The target is an acylphosphatase from a Chloroflexota bacterium, and the binder is an antibody Fv. The site spans two helices, the neighbouring loops and a short piece of strand.

Target sequence: MKIVSILINGKVQGVGFRAFVLGCANSRGLIGWVKNLRDGRVNIVAGGSEHDLDVFLAAVKSGPPGSKVNHIIVDEVQYDERLNNGLQNFVVVGR

Starting antibody: VH: EVQLQQSGPELVQPGASVKISCKTSGYDFTTLFIHWVKQSHGKSLEWIGGIFAHNGQTSYKQSFKDKATLTVDKSSSTAYMELNSLTSEDSAVYYCATHPFNYWGQGTLVTVSA VL: DILLTQSPAILSVSPGERVSFSCRASQSVEPFLHWFQQRINGSPRLLIEYAKYLVSGIPSRFSGSGSGTDFTLTINSVESEDIADYYCQQLSNGIATFGSGTKLEIK

Modelled complex:
Amino acid sequence: MKIVSILINGKVQGVGFRAFVLGCANSRGLIGWVKNLRDGRVNIVAGGSEHDLDVFLAAVKSGPPGSKVNHIIVDEVQYDERLNNGLQNFVVVGR
Amino acid sequence: EVQLQQSGPELVQPGASVKISCKTSGYDFTTLFIHWVKQSHGKSLEWIGGIFAHNGQTSYKQSFKDKATLTVDKSSSTAYMELNSLTSEDSAVYYCATHPFNYWGQGTLVTVSA
Amino acid sequence: DILLTQSPAILSVSPGERVSFSCRASQSVEPFLHWFQQRINGSPRLLIEYAKYLVSGIPSRFSGSGSGTDFTLTINSVESEDIADYYCQQLSNGIATFGSGTKLEIK
């Protein structure tokens, strides 16, 4: 299982973006989470196969109506507290 | 897996309206974005618009903005498309599909006859 | 608006031959280009996502390639079940555009 951390900048809060991300992740069977950051970005951590993660990332870049994705930072990570403590699905976290 | 079951064929008169349903199952409906596509006999696929079940927000192709109205009913996990002021040019098979078009309904034939 | 031009309109090949379908976009759409198969009387079926990713359950004889404005769907060794119409699609920000389609016939 590969784990990626994704930071998304743009018009991505207040536009249903987290629910969109949840739909994209669930359609690929990914585990992980998405949250809004206080600085206006969205943070995603997703775990799955490299293929499914690549497709997921491309789907997230397309965004829902009313959104605009300006910049994305993707890092492979070896540890995430939620995933390493048994998270079995994809969830929206925080407010 | 997501399943999309569309309402049955419609035979309607010119000037009438029709409302096509797309019932979803196997997934959390509120995370779905539902697309609608027209296919006239022997012709290409034409995107009509889409609706995000989470908040009801819609996007339409410009040529369909006055023709189609997209809605959702969260309680029944169903998306709807209403076509108004029907003409023979509206006779087609209409599909619903989930974003990113990985699941499709079976299609609904609409026939507009004089 | 983005225009997708598919060529040729009809491909006629013998079983076992390699066939390629062309899709050209009026502006760059990379990577938001997808390929669909539609058999007679069937719903469209997604084959390739984001130019090059084979969808789970689709036979490995199908592949996608290309970038920018020029994209190709390839069937490495055509089988009789591959008789269908093939469409490219651009999909971005919840807005989709389909190409005109290419019909595959088997000699």

Residues are numbered sequentially along each chain, not by an antibody scheme. All structures and binding changes here are computed from modelled interfaces, not measured. Each mutant is built on and compared with the reference, the best design so far, which at first is the starting antibody.

What does glutamine in place of light-chain Tyr53 do? It is predicted to impair binding severely. The tyrosine, in CDR-L2, lies against target His51, Asp54 and Val55, whereas the mutant cannot be placed reliably on the target. A flat ring may suit this helix surface better than a flexible amide. Tyr53 stays.

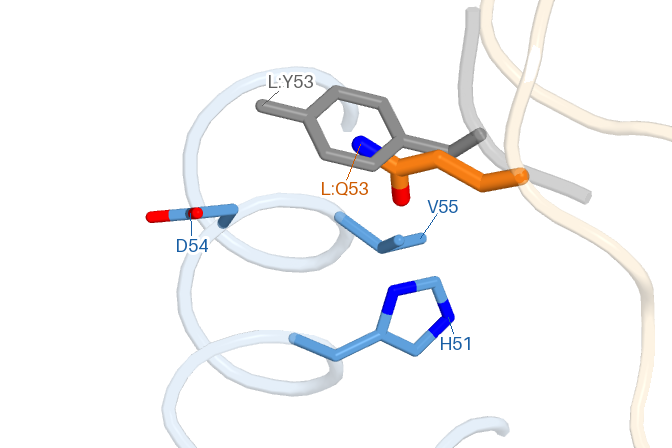
Glutamine in place of light-chain Tyr53 near target His51, Asp54 and Val55, with the old side chain gray, the new one orange and target residues blue. These views use one predicted model apiece and draw its polar contacts as dashes; the discussion ignores those that don't recur across predictions.

How does valine in place of heavy-chain His99 fare? It is predicted to improve binding greatly. The CDR-H3 histidine touches target Phe20, while valine has no lasting contact. However, heavy-chain Thr31, Pro100 and Phe101 now reach target Gly23, Cys24 and Ser27, respectively. The smaller side chain probably lets its neighbours settle against the helix. This mutant becomes the reference.

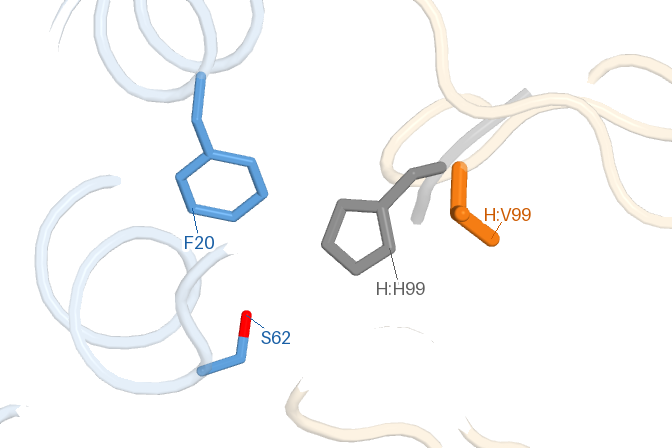
Valine in place of heavy-chain His99, with target Phe20 and Ser62.

What follows from arginine in place of light-chain Ser92? The substitution is predicted to improve binding. Serine in this CDR-L3 position only grazes target Ser62, but arginine rests against it, so its longer reach may account for the gain. Arg92 is carried forward.

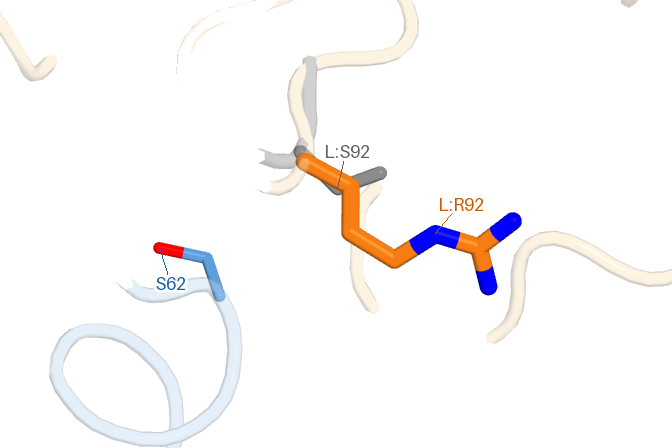
Arginine in place of light-chain Ser92, beside target Ser62.

What about valine in place of heavy-chain Thr31, with glutamate in place of light-chain Pro31? The pair is predicted to improve binding. In CDR-H1, valine covers target Leu22 and Gly23 as threonine does, with a methyl replacing the hydroxyl. In CDR-L1, proline has no stable contact, while glutamate brushes target Ala58 and Lys61, bringing a negative charge near the lysine. Neither substitution can be credited alone, and both enter the reference.

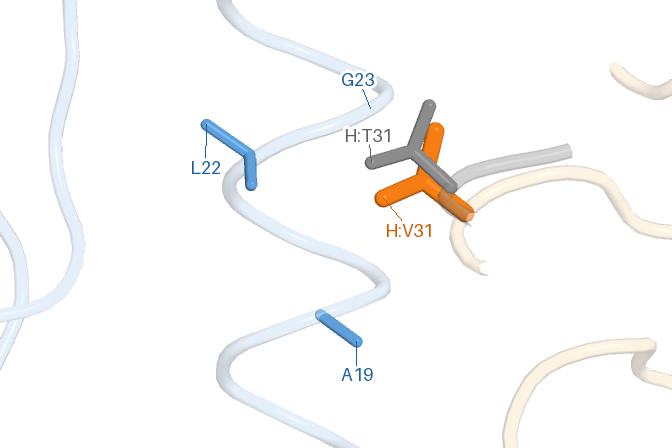
Valine in place of heavy-chain Thr31, with target Ala19, Leu22 and Gly23.

What happens with histidine in place of light-chain Tyr50 and tyrosine in place of light-chain Gly94? Together they are predicted to impair binding sharply. Histidine retains target Ala58 and Ala59 but loses Val55. Tyr94 presses on target Gly63, Pro64 and Pro65, which glycine only skims, and reaches Phe20. Meanwhile light-chain Arg92 leaves target Ser62, and light-chain Asn93 trades its backbone-to-backbone hydrogen bonds with target Ser62 and Gly63 for a different bond to Ser62. Lost hydrophobic cover or a crowded CDR-L3 could be responsible. Neither substitution is kept.

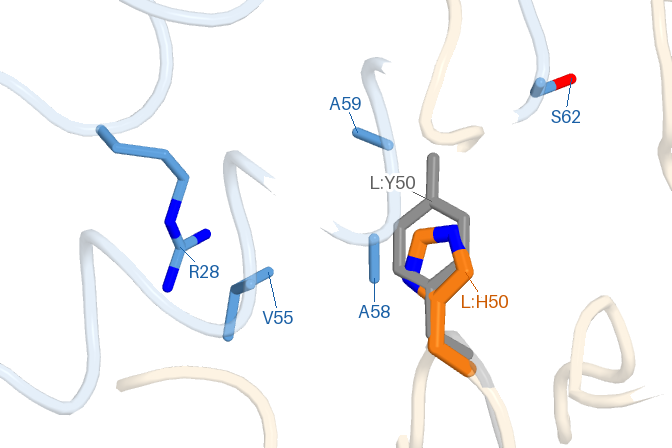
Histidine in place of light-chain Tyr50, with target Val55, Ala58 and Ala59.

How does the antibody respond to glutamine in place of heavy-chain Tyr27 and leucine in place of light-chain Tyr50? This mutant is predicted to impair binding markedly. Tyr27, in CDR-H1, hydrogen-bonds to the backbone of target Gly23 and Ser27 and leans on Asn26, while glutamine just grazes Asn26 and Ser27. Leu50, like histidine, misses target Val55. Light-chain Asn93 also loses hydrogen bonds to target Ser62 and Ser67. Both tyrosines may supply useful reach, though their roles are not separated, and both remain.

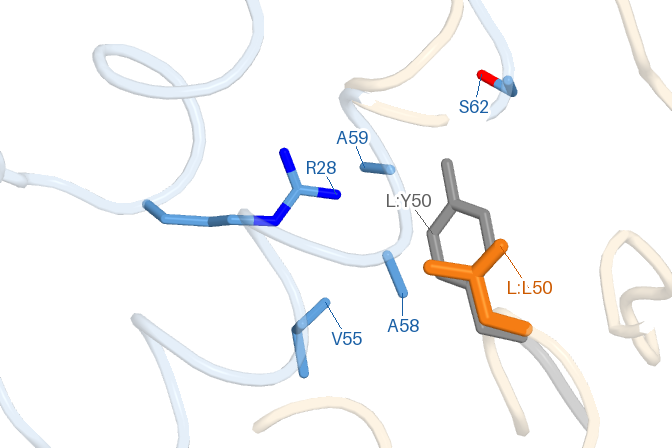
Leucine in place of light-chain Tyr50, with target Val55, Ala58 and Ala59.

What is the effect of threonine in place of heavy-chain Val31, with histidine in place of light-chain Leu54? Predicted binding is essentially unchanged. The similarly shaped threonine and valine both cover target Leu22 and Gly23, and either residue at position 54, in CDR-L2, scarcely meets target His51. The reference stands.

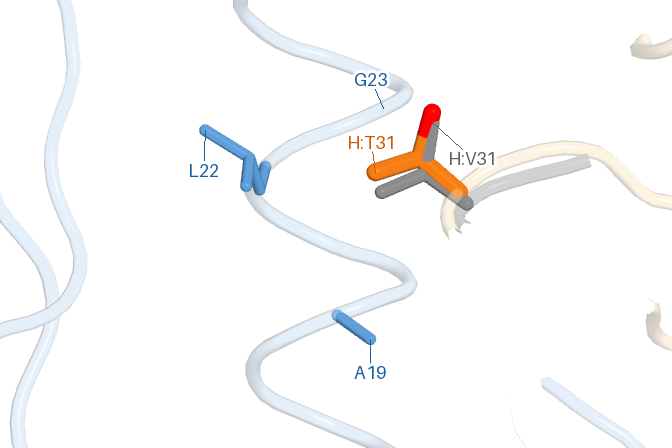
Threonine in place of heavy-chain Val31, with target Ala19, Leu22 and Gly23.

What does tyrosine in place of light-chain Phe32 do? It is predicted to impair binding strongly. Both rings sit against target Lys61 and Ser62, but light-chain Asn93 loses its hydrogen bond to target Ser67. The added hydroxyl in CDR-L1 may be hard to accommodate, although the contacts do not fully explain so large a loss. Phe32 stays.

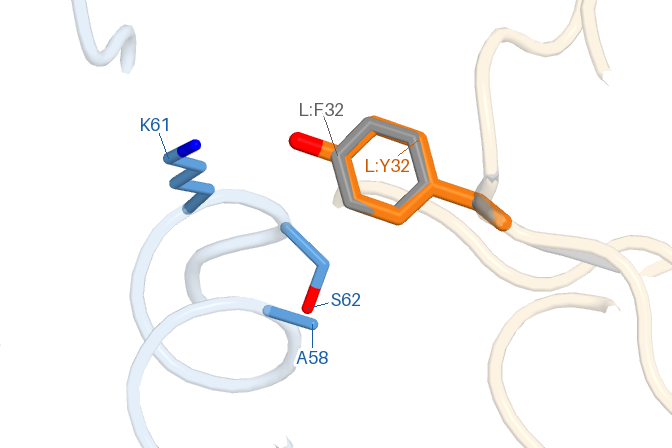
Tyrosine in place of light-chain Phe32, with target Ala58, Lys61 and Ser62.

How do glutamate in place of light-chain Arg92 and glycine in place of light-chain Asn93 fare? They are predicted to impair binding. Glutamate has only a faint contact with target Ser62, where arginine fits closely. Glycine preserves the backbone-to-backbone bonds with target Ser62 and Gly63 but loses asparagine's additional hydrogen bonds to Ser62 and Ser67. Either loss could contribute, and the mutant is set aside.

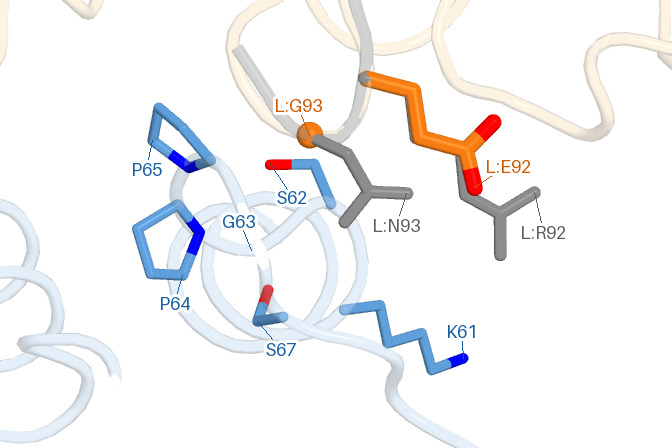
Glutamate and glycine in place of light-chain Arg92 and Asn93, with target Ser62, Gly63 and Ser67.

What comes of leucine in place of heavy-chain Phe101 and tyrosine in place of light-chain Asn93? The combination is predicted to improve binding. Phe101 has no steady contact in the current reference, whereas leucine and neighbouring heavy-chain Pro100 meet target Ser27. Tyr93 keeps the backbone pairing with target Ser62 and Gly63. It exchanges asparagine's other hydrogen bonds for one to the target Val69 backbone, while lying along Ser62, Gly63, Ser67 and Lys68. Light-chain Arg92 also gains a bond to the target Lys61 backbone. A closer fit in either loop may help, and both substitutions join the reference.

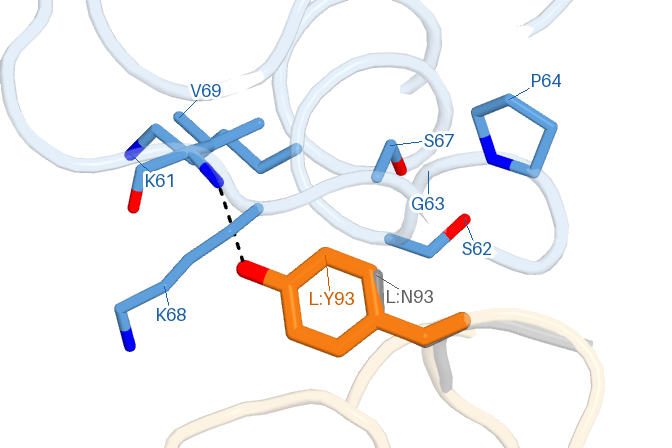
Tyrosine in place of light-chain Asn93, with target Ser62, Gly63, Ser67, Lys68 and Val69.

What about leucine in place of light-chain Phe32 and tryptophan in place of light-chain Tyr93? This pair is predicted to impair binding substantially. Leucine still contacts target Lys61 and Ser62, though without a flat ring. Tryptophan lies against target Ser67, Lys68 and Val69 and bonds to the backbone of Lys61 and Ser62, but loses tyrosine's hydrogen bonds to Gly63 and Val69. Light-chain Arg92 loses its bond to target Lys61. Poorer shape matching at either position is plausible, and neither substitution is adopted.

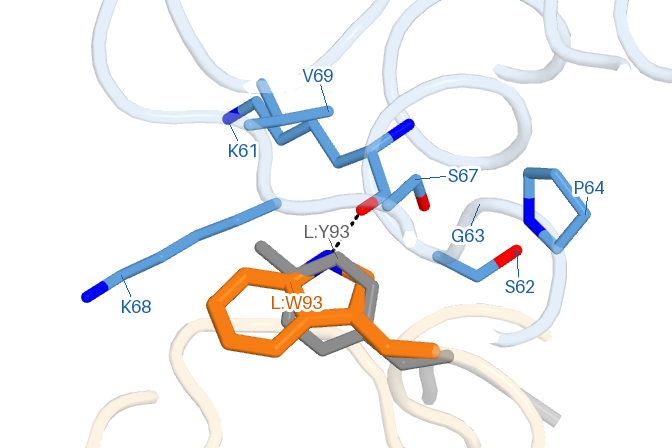
Tryptophan in place of light-chain Tyr93, with target Lys61, Ser62, Gly63 and Val69.

What does aspartate in place of light-chain Glu31 do? It leaves predicted binding about the same. Glutamate now forms a salt bridge with target Lys61, while the shorter aspartate merely brushes Ala58. The bridge therefore seems to add little, but Glu31 is retained.

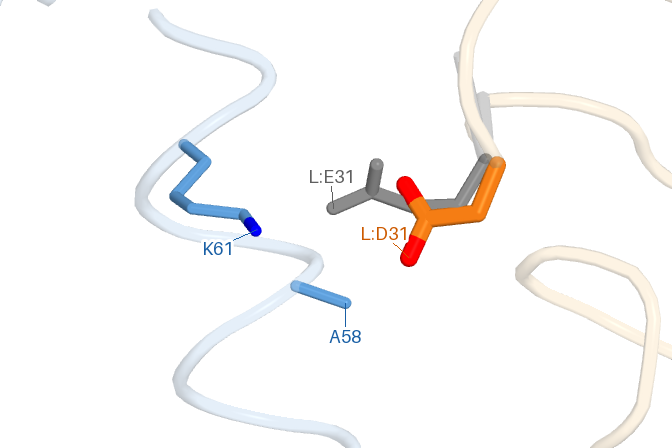
Aspartate in place of light-chain Glu31, with target Ala58 and Lys61.

What follows from serine in place of heavy-chain Val31 and glutamine in place of heavy-chain His54? No real change in binding is predicted. Serine only skims target Ala19, Leu22 and Gly23, where valine sits firmly on Leu22 and Gly23. In CDR-H2, glutamine meets target Ala19 as histidine does. Both positions appear tolerant, and the reference holds.

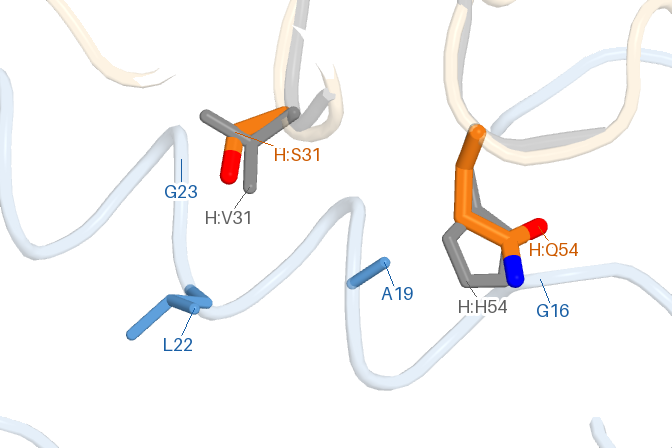
Serine and glutamine in place of heavy-chain Val31 and His54, with target Ala19, Leu22 and Gly23.

How does glycine in place of heavy-chain Gln57 fare? Its predicted effect on binding is negligible. The CDR-H2 glutamine rests on target Pro65, which glycine hardly reaches. Heavy-chain Phe33 and Phe52 also cover that proline in the reference, perhaps making glutamine dispensable. Gln57 nevertheless stays.

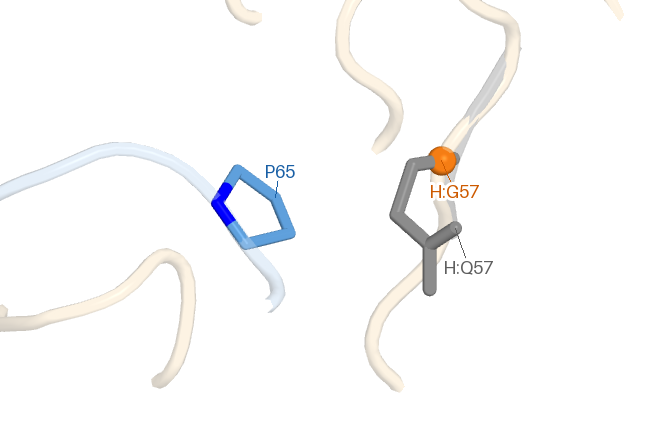
Glycine in place of heavy-chain Gln57, beside target Pro65.

What is the effect of histidine in place of light-chain Tyr53? Binding is predicted to stay level. Histidine loses tyrosine's contact with target Asp54 but keeps His51 and Val55. Given the earlier glutamine result, an aromatic ring seems to matter more here than the hydroxyl. The reference keeps tyrosine.

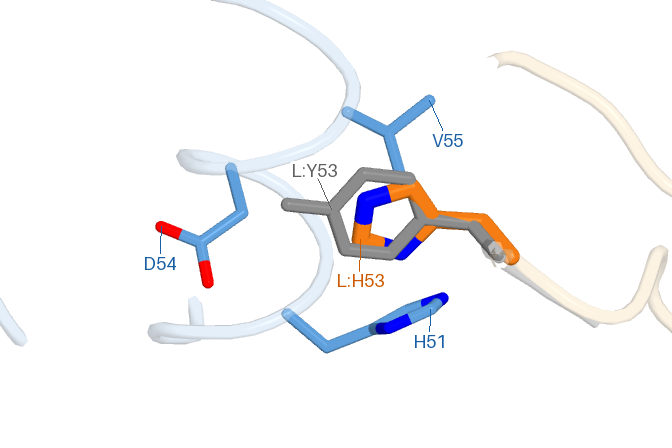
Histidine in place of light-chain Tyr53, with target His51, Asp54 and Val55.

What happens with proline in place of light-chain Glu49 and aspartate in place of light-chain Tyr53? They are predicted to impair binding drastically. Glu49, a framework residue, forms a salt bridge with target Arg28 and touches Val55, and proline does neither. Aspartate keeps only target Val55, losing His51 and Asp54, and the antibody shifts on the target. The broken bridge, the missing ring or repulsion from target Asp54 could each contribute. Neither substitution is kept.

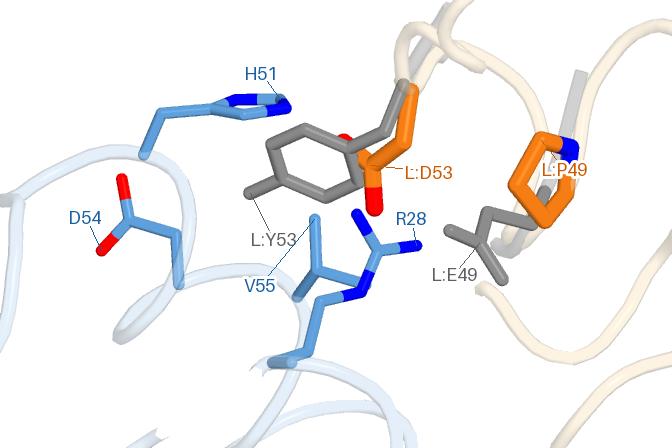
Proline and aspartate in place of light-chain Glu49 and Tyr53, with target Arg28, His51, Asp54 and Val55.

The best design overall carries heavy-chain Val31, Val99 and Leu101 and light-chain Glu31, Arg92 and Tyr93. It has a confidently modelled interface and is predicted to bind far better than the starting antibody.

Final antibody: VH: EVQLQQSGPELVQPGASVKISCKTSGYDFTVLFIHWVKQSHGKSLEWIGGIFAHNGQTSYKQSFKDKATLTVDKSSSTAYMELNSLTSEDSAVYYCATVPLNYWGQGTLVTVSA VL: DILLTQSPAILSVSPGERVSFSCRASQSVEEFLHWFQQRINGSPRLLIEYAKYLVSGIPSRFSGSGSGTDFTLTINSVESEDIADYYCQQLRYGIATFGSGTKLEIK

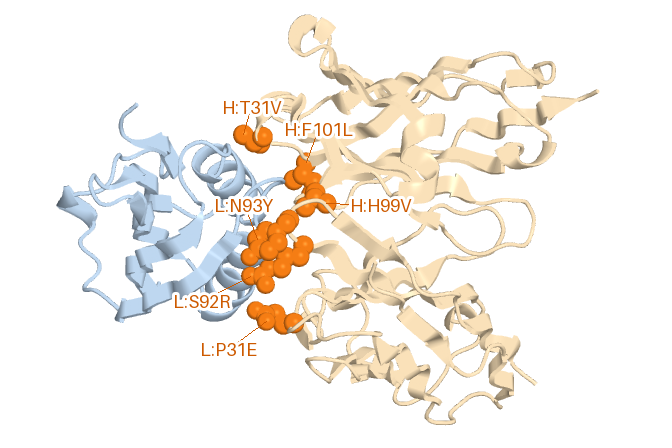
The final complex, with the target pale blue, the binder pale orange and side chains that differ from the start as orange spheres.

For this target, the predictions favor valine over histidine at heavy-chain 99, apparently letting CDR-H3 approach the helix around target Gly23 to Ser27. They favor an aromatic ring at light-chain 53 over target His51 and Val55, phenylalanine at light-chain 32 beside target Lys61 and Ser62, and a long arginine at light-chain 92.

Evidence from paired substitutions is less certain. It supports heavy-chain Tyr27 and light-chain Tyr93 for hydrogen bonds to the target backbone, heavy-chain Leu101 at target Ser27, light-chain Tyr50 over target Val55, and light-chain Glu49 opposite target Arg28. Heavy-chain Phe33 and Phe52 cover target Pro65 but are untested, while heavy-chain 31, 54 and 57 and light-chain 31 and 54 tolerate the alternatives tried. The predictions argue against removing the ring at light-chain 53 or adding a hydroxyl at light-chain 32 and, more tentatively, against tryptophan at light-chain 93 or bulk at light-chain 94.